# Mutations in a minibinder modelled against a chalcone isomerase domain-containing protein

The binder covered a two-part surface on a chalcone isomerase domain-containing protein from Alteromonadales. Strands and loops formed a patch of aromatic and aliphatic side chains, while a neighbouring helix and further loops presented charged and polar groups.

Target sequence: MHKLINVTLLWCLILPYAWSGTQTSLPAENFKGEQKLSSILSSKRFITTGEATFSILFWDLYKSQLRTTSGRYPISLKEEQLIFNINYLADISSEDLIKRTIEQWQHQDISKETYTHYIKQLKNIWPNITKGDSLAILIKNDKSVFYFNGQYIGGINDDIFGQLFINIWLDKKTSQPTLRAQLLGANLNE

Starting sequence of the 88-residue minibinder: MSYEDLSPAEKDERIDRMIDELEELADELEEEYEAEGLSDAESRRRIGAELAAAAIPHAATLSPDDAPRFIMKFYVNFSEYFDEPDDE

Computed backbone of the complex, before any changes:
């Protein structure tokens, strides 16, 4: 396959098809919105509901901040949006992020059949975390979008995941009720 | 050889061995407290306290940058002993 005629016919069919089919990027087709968290925050008003530091023993492991479009929680995701941001103070692997998420859903009696579908998607989205990194989620009606250090890294397009995920921190049955209280404003009026 | 002289891979292996030692301790305590007839809730509280007491000396041998990484791994591996168990 060397002559221009032969190479052009075969390579043109292979190269354009392979490049356009696989390299037009599924992320561009799946997300046609903001690629930067900073653009989201500048285009729509989000109001902090609370902030919390998660600590084990004598070590701070992450700091977190919850924002909603009303500054209140609970909200209707049909009408409002939320952003939850974590600034990590310790390394954590993507595998351990997944493991912890499964354990928290199990703690809340969420069935394996409900969450297994999302775990496969999260494995494709979540990176390994190094101290100083941030991971944020924007949740709205039918979409949840993840940002790593302010940059889009993936999303989940349905109306179930967002509430299911944020309930790990914000449901009354959370494993960390002090963290929940702080995220809902217990320390902002001081 | 001090901890700071270890390579990154040797540091990871040291931390993994610390987690393995704590896992062995948790398993031993679970068997002991089951044999004593403790409730699951009381067993978790006592094991959690003993794991915490054992983890602190391990963390103290690590660098300031690696102690939080060890504690994060500790929490992820032993979170059932520190989460609110039955007050739900």
């Amino acid at each position: 396959m060397h002559k221009l005629i032969n190479v052009t016919l075969l390579w043109c069919l292979i190269l354009p098809y392979a490049w356009s089919g696989t390299q037009t990027s599924l992320p561009a087709e799946n997300f046609k919105g903001e690629q930067k968290l900073s653009s989201i925050l500048s285009s729509k008003r989000f109001i902090t509901t609370g902030e919390a530091t998660f600590s084990i023993l004598f070590w701070d492991l992450y700091k977190s901040q919850l924002r909603t479009t009303s500054g209140r929680y609970p909200i209707s995701l049909k009408e409002e949006q939320l952003i939850f941001n974590i600034n990590y103070l310790a390394d954590i692997s993507s595998e351990d992020l997944i493991k912890r998420t499964i354990e928290q859903w199990q703690h809340q009696d969420i069935s394996k059949e409900t969450y297994t579908h999302y775990i496969k998607q999260l494995k494709n989205i979540w990176p390994n975390i190094t101290k100083g990194d941030s991971l944020a989620i924007l949740i709205k009606n039918d979409k949840s979008v993840f940002y790593f250090n302010g940059q889009y890294i993936g999303g989940i397009n349905d109306d179930i995941f967002g509430q299911l995920f944020i309930n790990i921190w914000l449901d009354k049955k959370t494993s960390q009720p002090t963290l929940r209280a702080q995220l809902l404003g217990a320390n902002l009026n001081e | 050889m001090s901890y700071e002289d270890l390579s990154p891979a040797e540091k990871d292996e040291r931390i993994d061995r610390m987690i393995d030692e704590l896992e062995e301790l948790a398993d031993e305590l679970e068997e002991e407290y089951e044999a004593e007839g403790l409730s699951d809730a009381e067993s978790r509280r006592r094991i959690g306290a003993e794991l915490a007491a054992a983890a602190i000396p391990h963390a103290a041998t690590l660098s300031p940058d690696d102690a939080p990484r060890f504690i994060m791994k500790f929490y992820v591996n032993f979170s059932e002993y520190f989460d609110e168990p039955d007050d739900e």

Structures and outcomes were both computed: each verdict came from scoring a predicted interface, with nothing measured at the bench.

In the starting model, Ile56 and Ala59 on binder helix 2 rested against target Phe58 and Trp59, respectively. Helix 3 supplied most of the interface. Its Ala67, Pro68 and Ile71 gathered around target Trp59, its Met72 lay against target Leu61, Tyr88, Ala90 and Ile92, and its Tyr75 spanned target Phe54, Ile56 and Arg100. Beyond that helix, binder Asp83 formed a salt bridge with target Arg100. Each variant was built on the current lead and compared with it.

## A52G

The helix 2 mutation A52G was predicted to bind better than the starting design and was carried forward. Binder Ala52 only grazed target Leu57, as did the glycine, so the contacts did not explain the gain. Removing the methyl group may have let the helix settle differently beside the target.

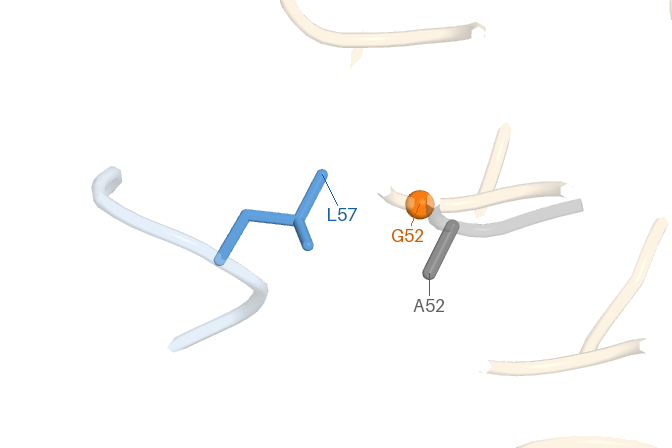
Binder mutation A52G beside target Leu57, with the old side chain in gray, the new one in orange and the target in blue. Here and below, any dashes link polar atoms that lie close in one sampled model; the discussion ignores those that don't recur across predictions.

## A59G

A59G, also in helix 2, scored below the current lead. The methyl group of binder Ala59 had rested on target Trp59, which glycine hardly reached. A new contact between binder Phe74 and target Leu57 apparently did not make up for the lost nonpolar packing, and glycine may also have loosened the helix here.

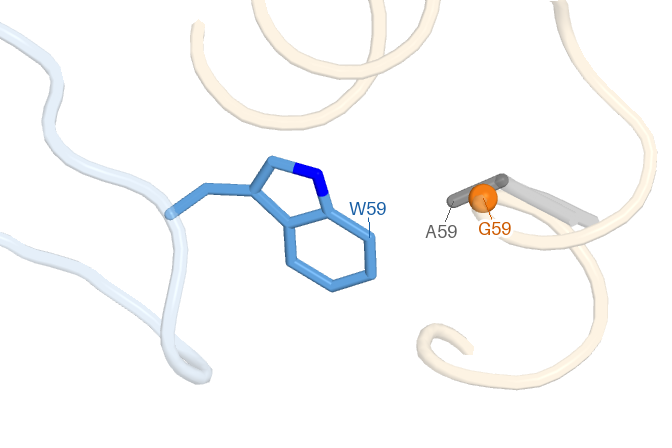
Binder mutation A59G beside target Trp59.

## I71M and Y75H

A variant combining I71M and Y75H in helix 3 underperformed in silico. Binder Met71 kept the isoleucine's contacts with target Ile56 and Trp59 but exchanged target Leu61 for Leu57. Binder His75 still met target Phe54 and Ile56 and hydrogen-bonded to target Arg100, but no longer packed against that arginine. The more flexible methionine, the smaller ring or both could have been responsible.

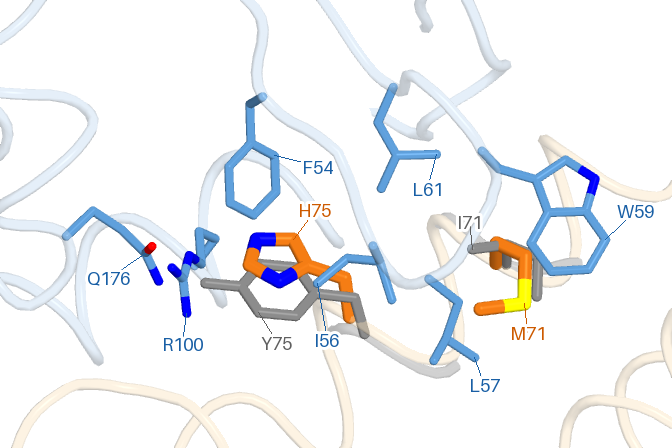
Binder mutations I71M and Y75H among target Phe54, Ile56, Leu57, Trp59, Leu61, Arg100 and Gln176.

## S79K

With S79K in helix 3, the design was a poorer predicted binder. Binder Ser79 had hydrogen-bonded to target Arg100, whereas the lysine lay against target Arg100 and Glu103 without a hydrogen bond or salt bridge. Trading a compact hydroxyl for a positive charge next to an arginine was a plausible cause.

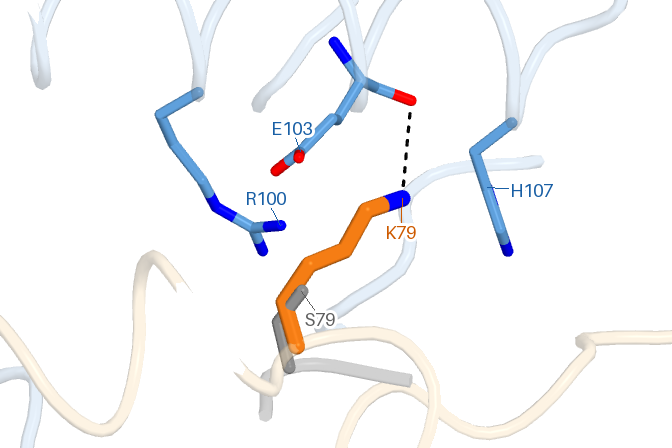
Binder mutation S79K near target Arg100, Glu103 and His107.

## A55L

The helix 2 variant A55L was predicted to bind worse than the current lead. Despite its size, binder Leu55 made only the same glancing contact with target Leu57 as alanine had, and the adjacent binder Ile56 lost its packing against target Phe58. The extra bulk seemed to disturb a neighbour without adding useful contact.

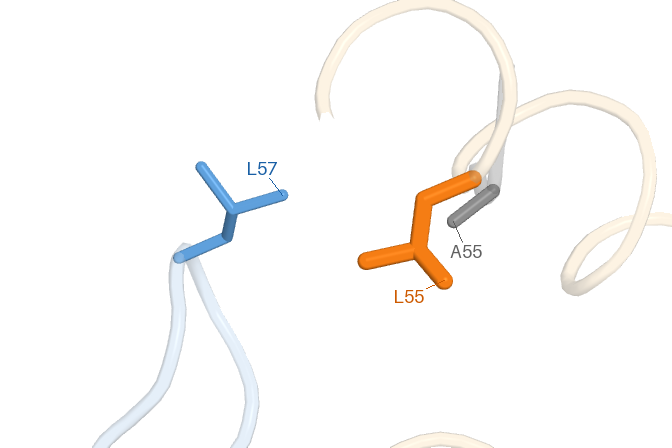
Binder mutation A55L beside target Leu57.

## I71T

I71T, in helix 3, was inferior by the score. Binder Ile71 had bridged target Ile56, Trp59 and Leu61, but threonine reached only Trp59. The surroundings shifted as well: binder Ala55 and Phe74 replaced Ala67 and Pro68 against that tryptophan, binder Tyr75 gained target Leu61, and binder Asp83 lost its salt bridge to target Arg100. A shorter, more polar side chain probably filled this hydrophobic site poorly.

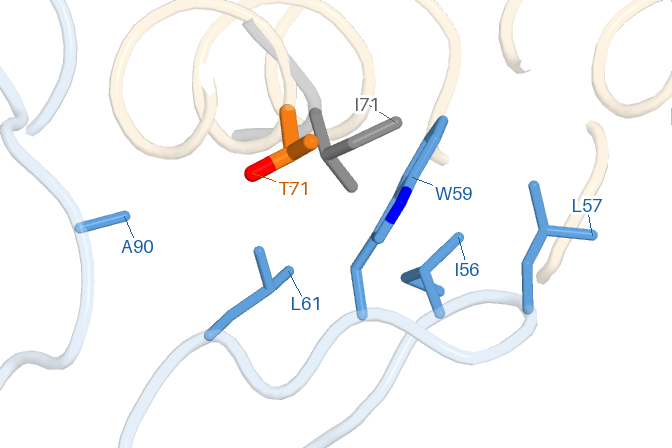
Binder mutation I71T among target Ile56, Leu57, Trp59, Leu61 and Ala90.

## P57E and A67Q

Together, P57E in helix 2 and A67Q in helix 3 outperformed the current lead in silico, and both were carried forward alongside A52G. Binder Gln67 kept alanine's packing against target Trp59 and added a hydrogen bond to it. Binder position 57 made no stable target contact as either proline or glutamate, but its neighbour Ile56 gained contacts with target Leu57 and Trp59.

Glutamine may have helped by pairing a nonpolar stem with a hydrogen-bonding amide, and removing a proline may have made helix 2 more regular. Neither mutation was made alone, so the gain belonged to the pair.

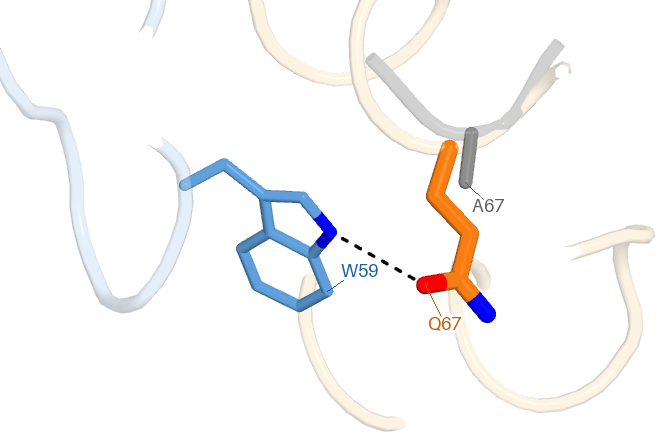
Binder mutation A67Q beside target Trp59.

## N77S

N77S, in helix 3, scored about level with the new lead and was not retained. Binder Asn77 had hydrogen-bonded to target Lys99 in the starting model but by now only brushed it, as did serine. A salt bridge appeared between binder Arg69 and target Asp91 without evident benefit. This peripheral position seemed to accept either small polar residue.

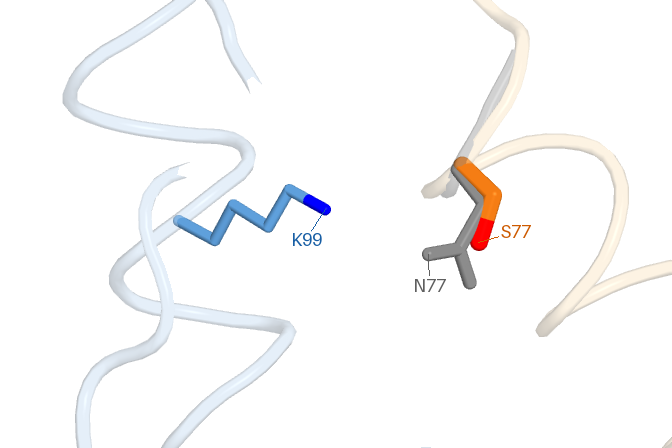
Binder mutation N77S beside target Lys99.

## E4D

Predicted binding was essentially unchanged by E4D, and the current lead stood. Binder position 4, in the N-terminal loop, had no lasting target contact with either acidic residue. Binder Val76 gained a backbone hydrogen bond to target Lys99, but the outcome was in keeping with a conservative change away from the interface.

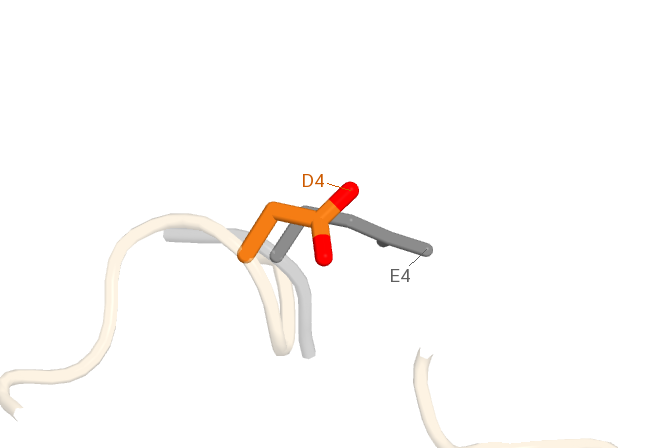
Binder mutation E4D, with no target residue close enough to be drawn.

## L62I

The L62I variant performed on a par with the current lead in silico and was not adopted. In the binder loop between helices 2 and 3, neither leucine nor its isomer engaged the target consistently. The salt bridge between binder Arg69 and target Asp91 appeared again, once more without a clear advantage.

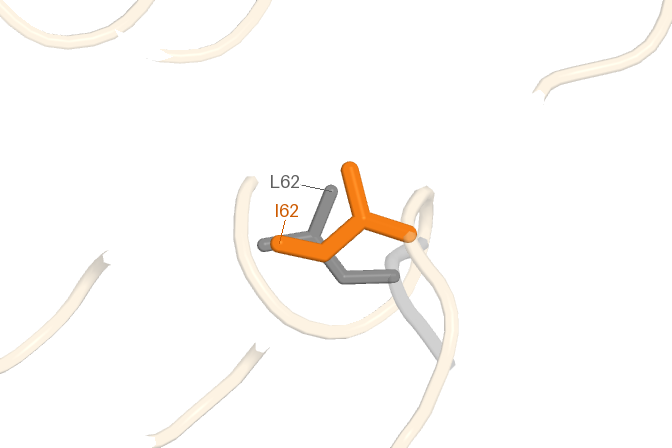
Binder mutation L62I, with no target residue near enough to be shown.

## Q67F

Q67F, in helix 3, scored far below the current lead. Binder Phe67 still packed against target Trp59 but could not form glutamine's hydrogen bond. Binder Pro68 moved from target Trp59 to Lys131, and binder Ile71 from target Ile56 to Ala90. In helix 2, binder Ile56 lost target Leu57, while binder Ala55 gained target Trp59. The rigid ring probably both removed a polar anchor and displaced the packing around the tryptophan.

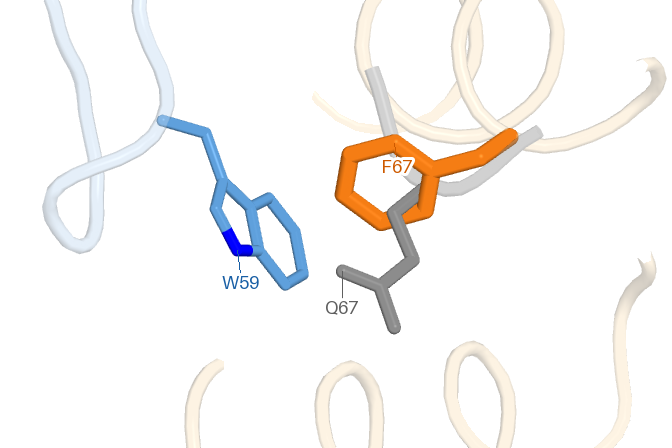
Binder mutation Q67F beside target Trp59.

## A55L alongside P57E and A67Q

Repeated on the current lead, which now included P57E and A67Q, A55L again gave a poorer predicted binder. Binder Leu55 merely skimmed target Ile56 and Leu57. Binder Pro68 lost its contact with target Trp59, and binder Asp83 its hydrogen bond to target Gln176. The losses differed between the two backgrounds, but both suggested that bulk at this helix 2 position unsettled other parts of the interface.

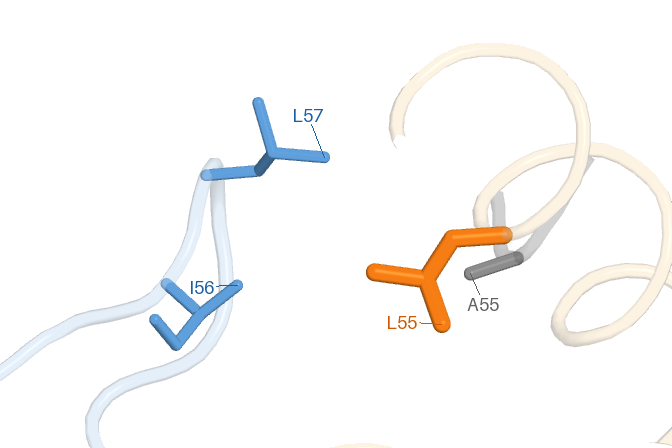
Binder mutation A55L near target Ile56 and Leu57.

## A55Q

A55Q, at the same position, was predicted to bind far worse. Like leucine, binder Gln55 made only marginal contact with target Ile56 and Leu57. Binder Ile56 came away from target Phe58 and Trp59, although binder Arg69 gained a salt bridge to target Asp91 and binder Tyr75 a hydrogen bond to target Gln176. Size was the likely problem shared by leucine and glutamine, and an amide beside nonpolar target residues may have added to the cost.

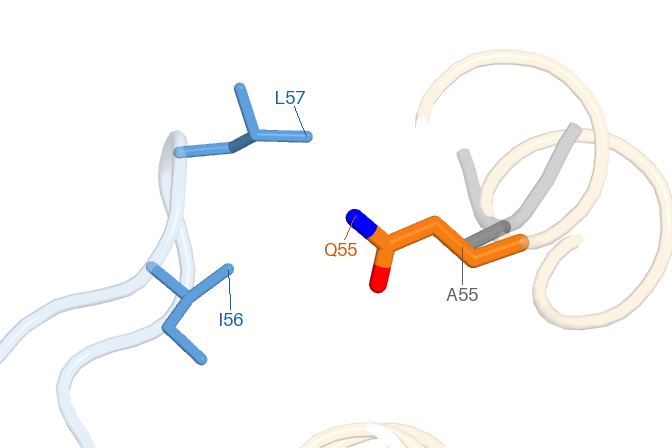
Binder mutation A55Q near target Ile56 and Leu57.

## P68N

The helix 3 mutation P68N underperformed the current lead in silico. The ring of binder Pro68 had packed against target Trp59 and Ala90. Asparagine instead lay against target Lys131 and made a backbone-to-backbone hydrogen bond with target Asp91. Binder Gln67 lost both its packing and its hydrogen bond with target Trp59, and binder Ile56 lost target Leu57.

New contacts from binder Ala55, Ile71 and Met72 to target Trp59, Ala90 and Asp91, respectively, did not compensate. Proline's rigid, nonpolar ring may have held this part of the helix against the tryptophan.

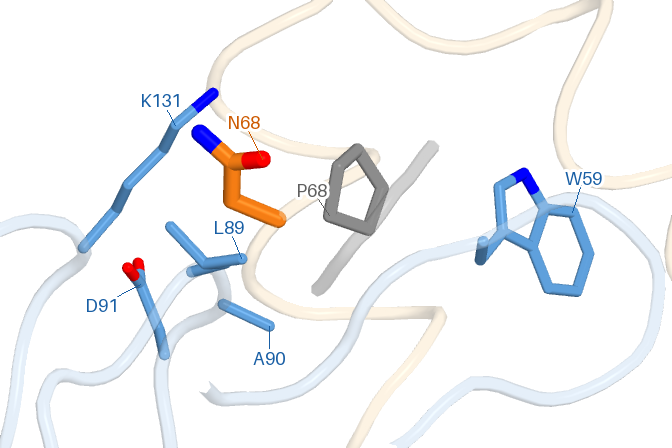
Binder mutation P68N among target Trp59, Leu89, Ala90, Asp91 and Lys131.

## Q67R

By the score, Q67R was inferior to the current lead. Binder Arg67 kept helix 3 in contact with target Trp59 but made no hydrogen bond to it, and binder Ile56 again lost target Leu57. Phenylalanine had brought these same losses, suggesting that glutamine's length and neutral amide suited the site. Arginine's flexibility may explain why it cost less than the aromatic ring.

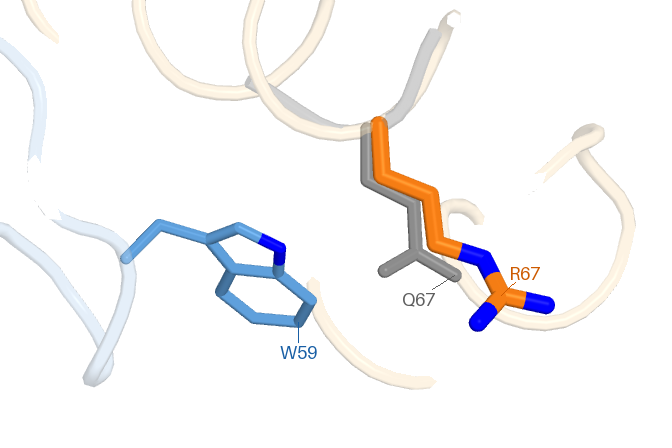
Binder mutation Q67R beside target Trp59.

## The design combining A52G, P57E and A67Q

The best design overall carried A52G, P57E and A67Q. It scored far above the starting design, and its interface was predicted with confidence.

Final sequence: MSYEDLSPAEKDERIDRMIDELEELADELEEEYEAEGLSDAESRRRIGAELGAAAIEHAATLSPDDQPRFIMKFYVNFSEYFDEPDDE

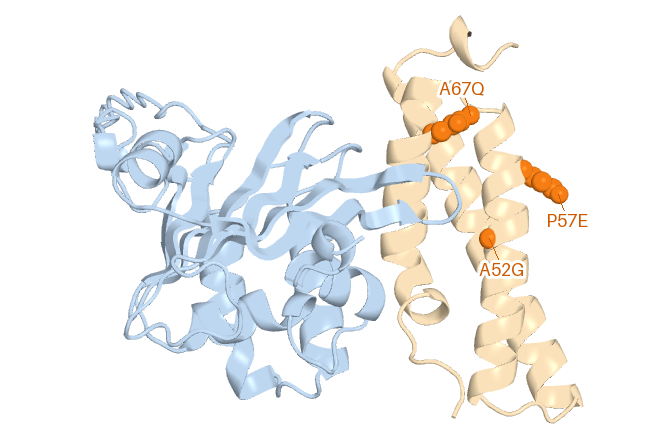
The whole final complex, with the target in pale blue, the binder in pale orange and the side chains changed by A52G, P57E and A67Q as orange spheres.

## What the predictions favored

The predictions favored close packing around target Trp59, supplied by binder Ile56, Ala59, Gln67, Pro68 and Ile71. Among the residues tried, the preferred chemistry was a methyl group at binder position 59, a neutral hydrogen-bonding amide at 67, proline at 68 and a branched hydrophobic side chain at 71. Binder Met72 extended the nonpolar contact but was never varied. Glycine at 52 was favored, as was glutamate at 57 in combination with Gln67, although neither made substantial target contact.

On the polar side, the preferred designs met target Arg100 with a large hydrogen-bonding aromatic residue at binder position 75 and an acid at 83, and kept a small polar residue at 79. Support for Tyr75 came from its contacts and a double mutation, and for Asp83 from contacts alone. Conservative changes at binder positions 4, 62 and 77 made little difference.

The predictions argued against enlarging binder Ala55, trimming Ala59 or Ile71, exchanging Pro68 for asparagine, putting phenylalanine or arginine at 67, and placing lysine at 79 beside target Arg100. Polar contacts gained elsewhere did not rescue variants that lost packing around target Trp59.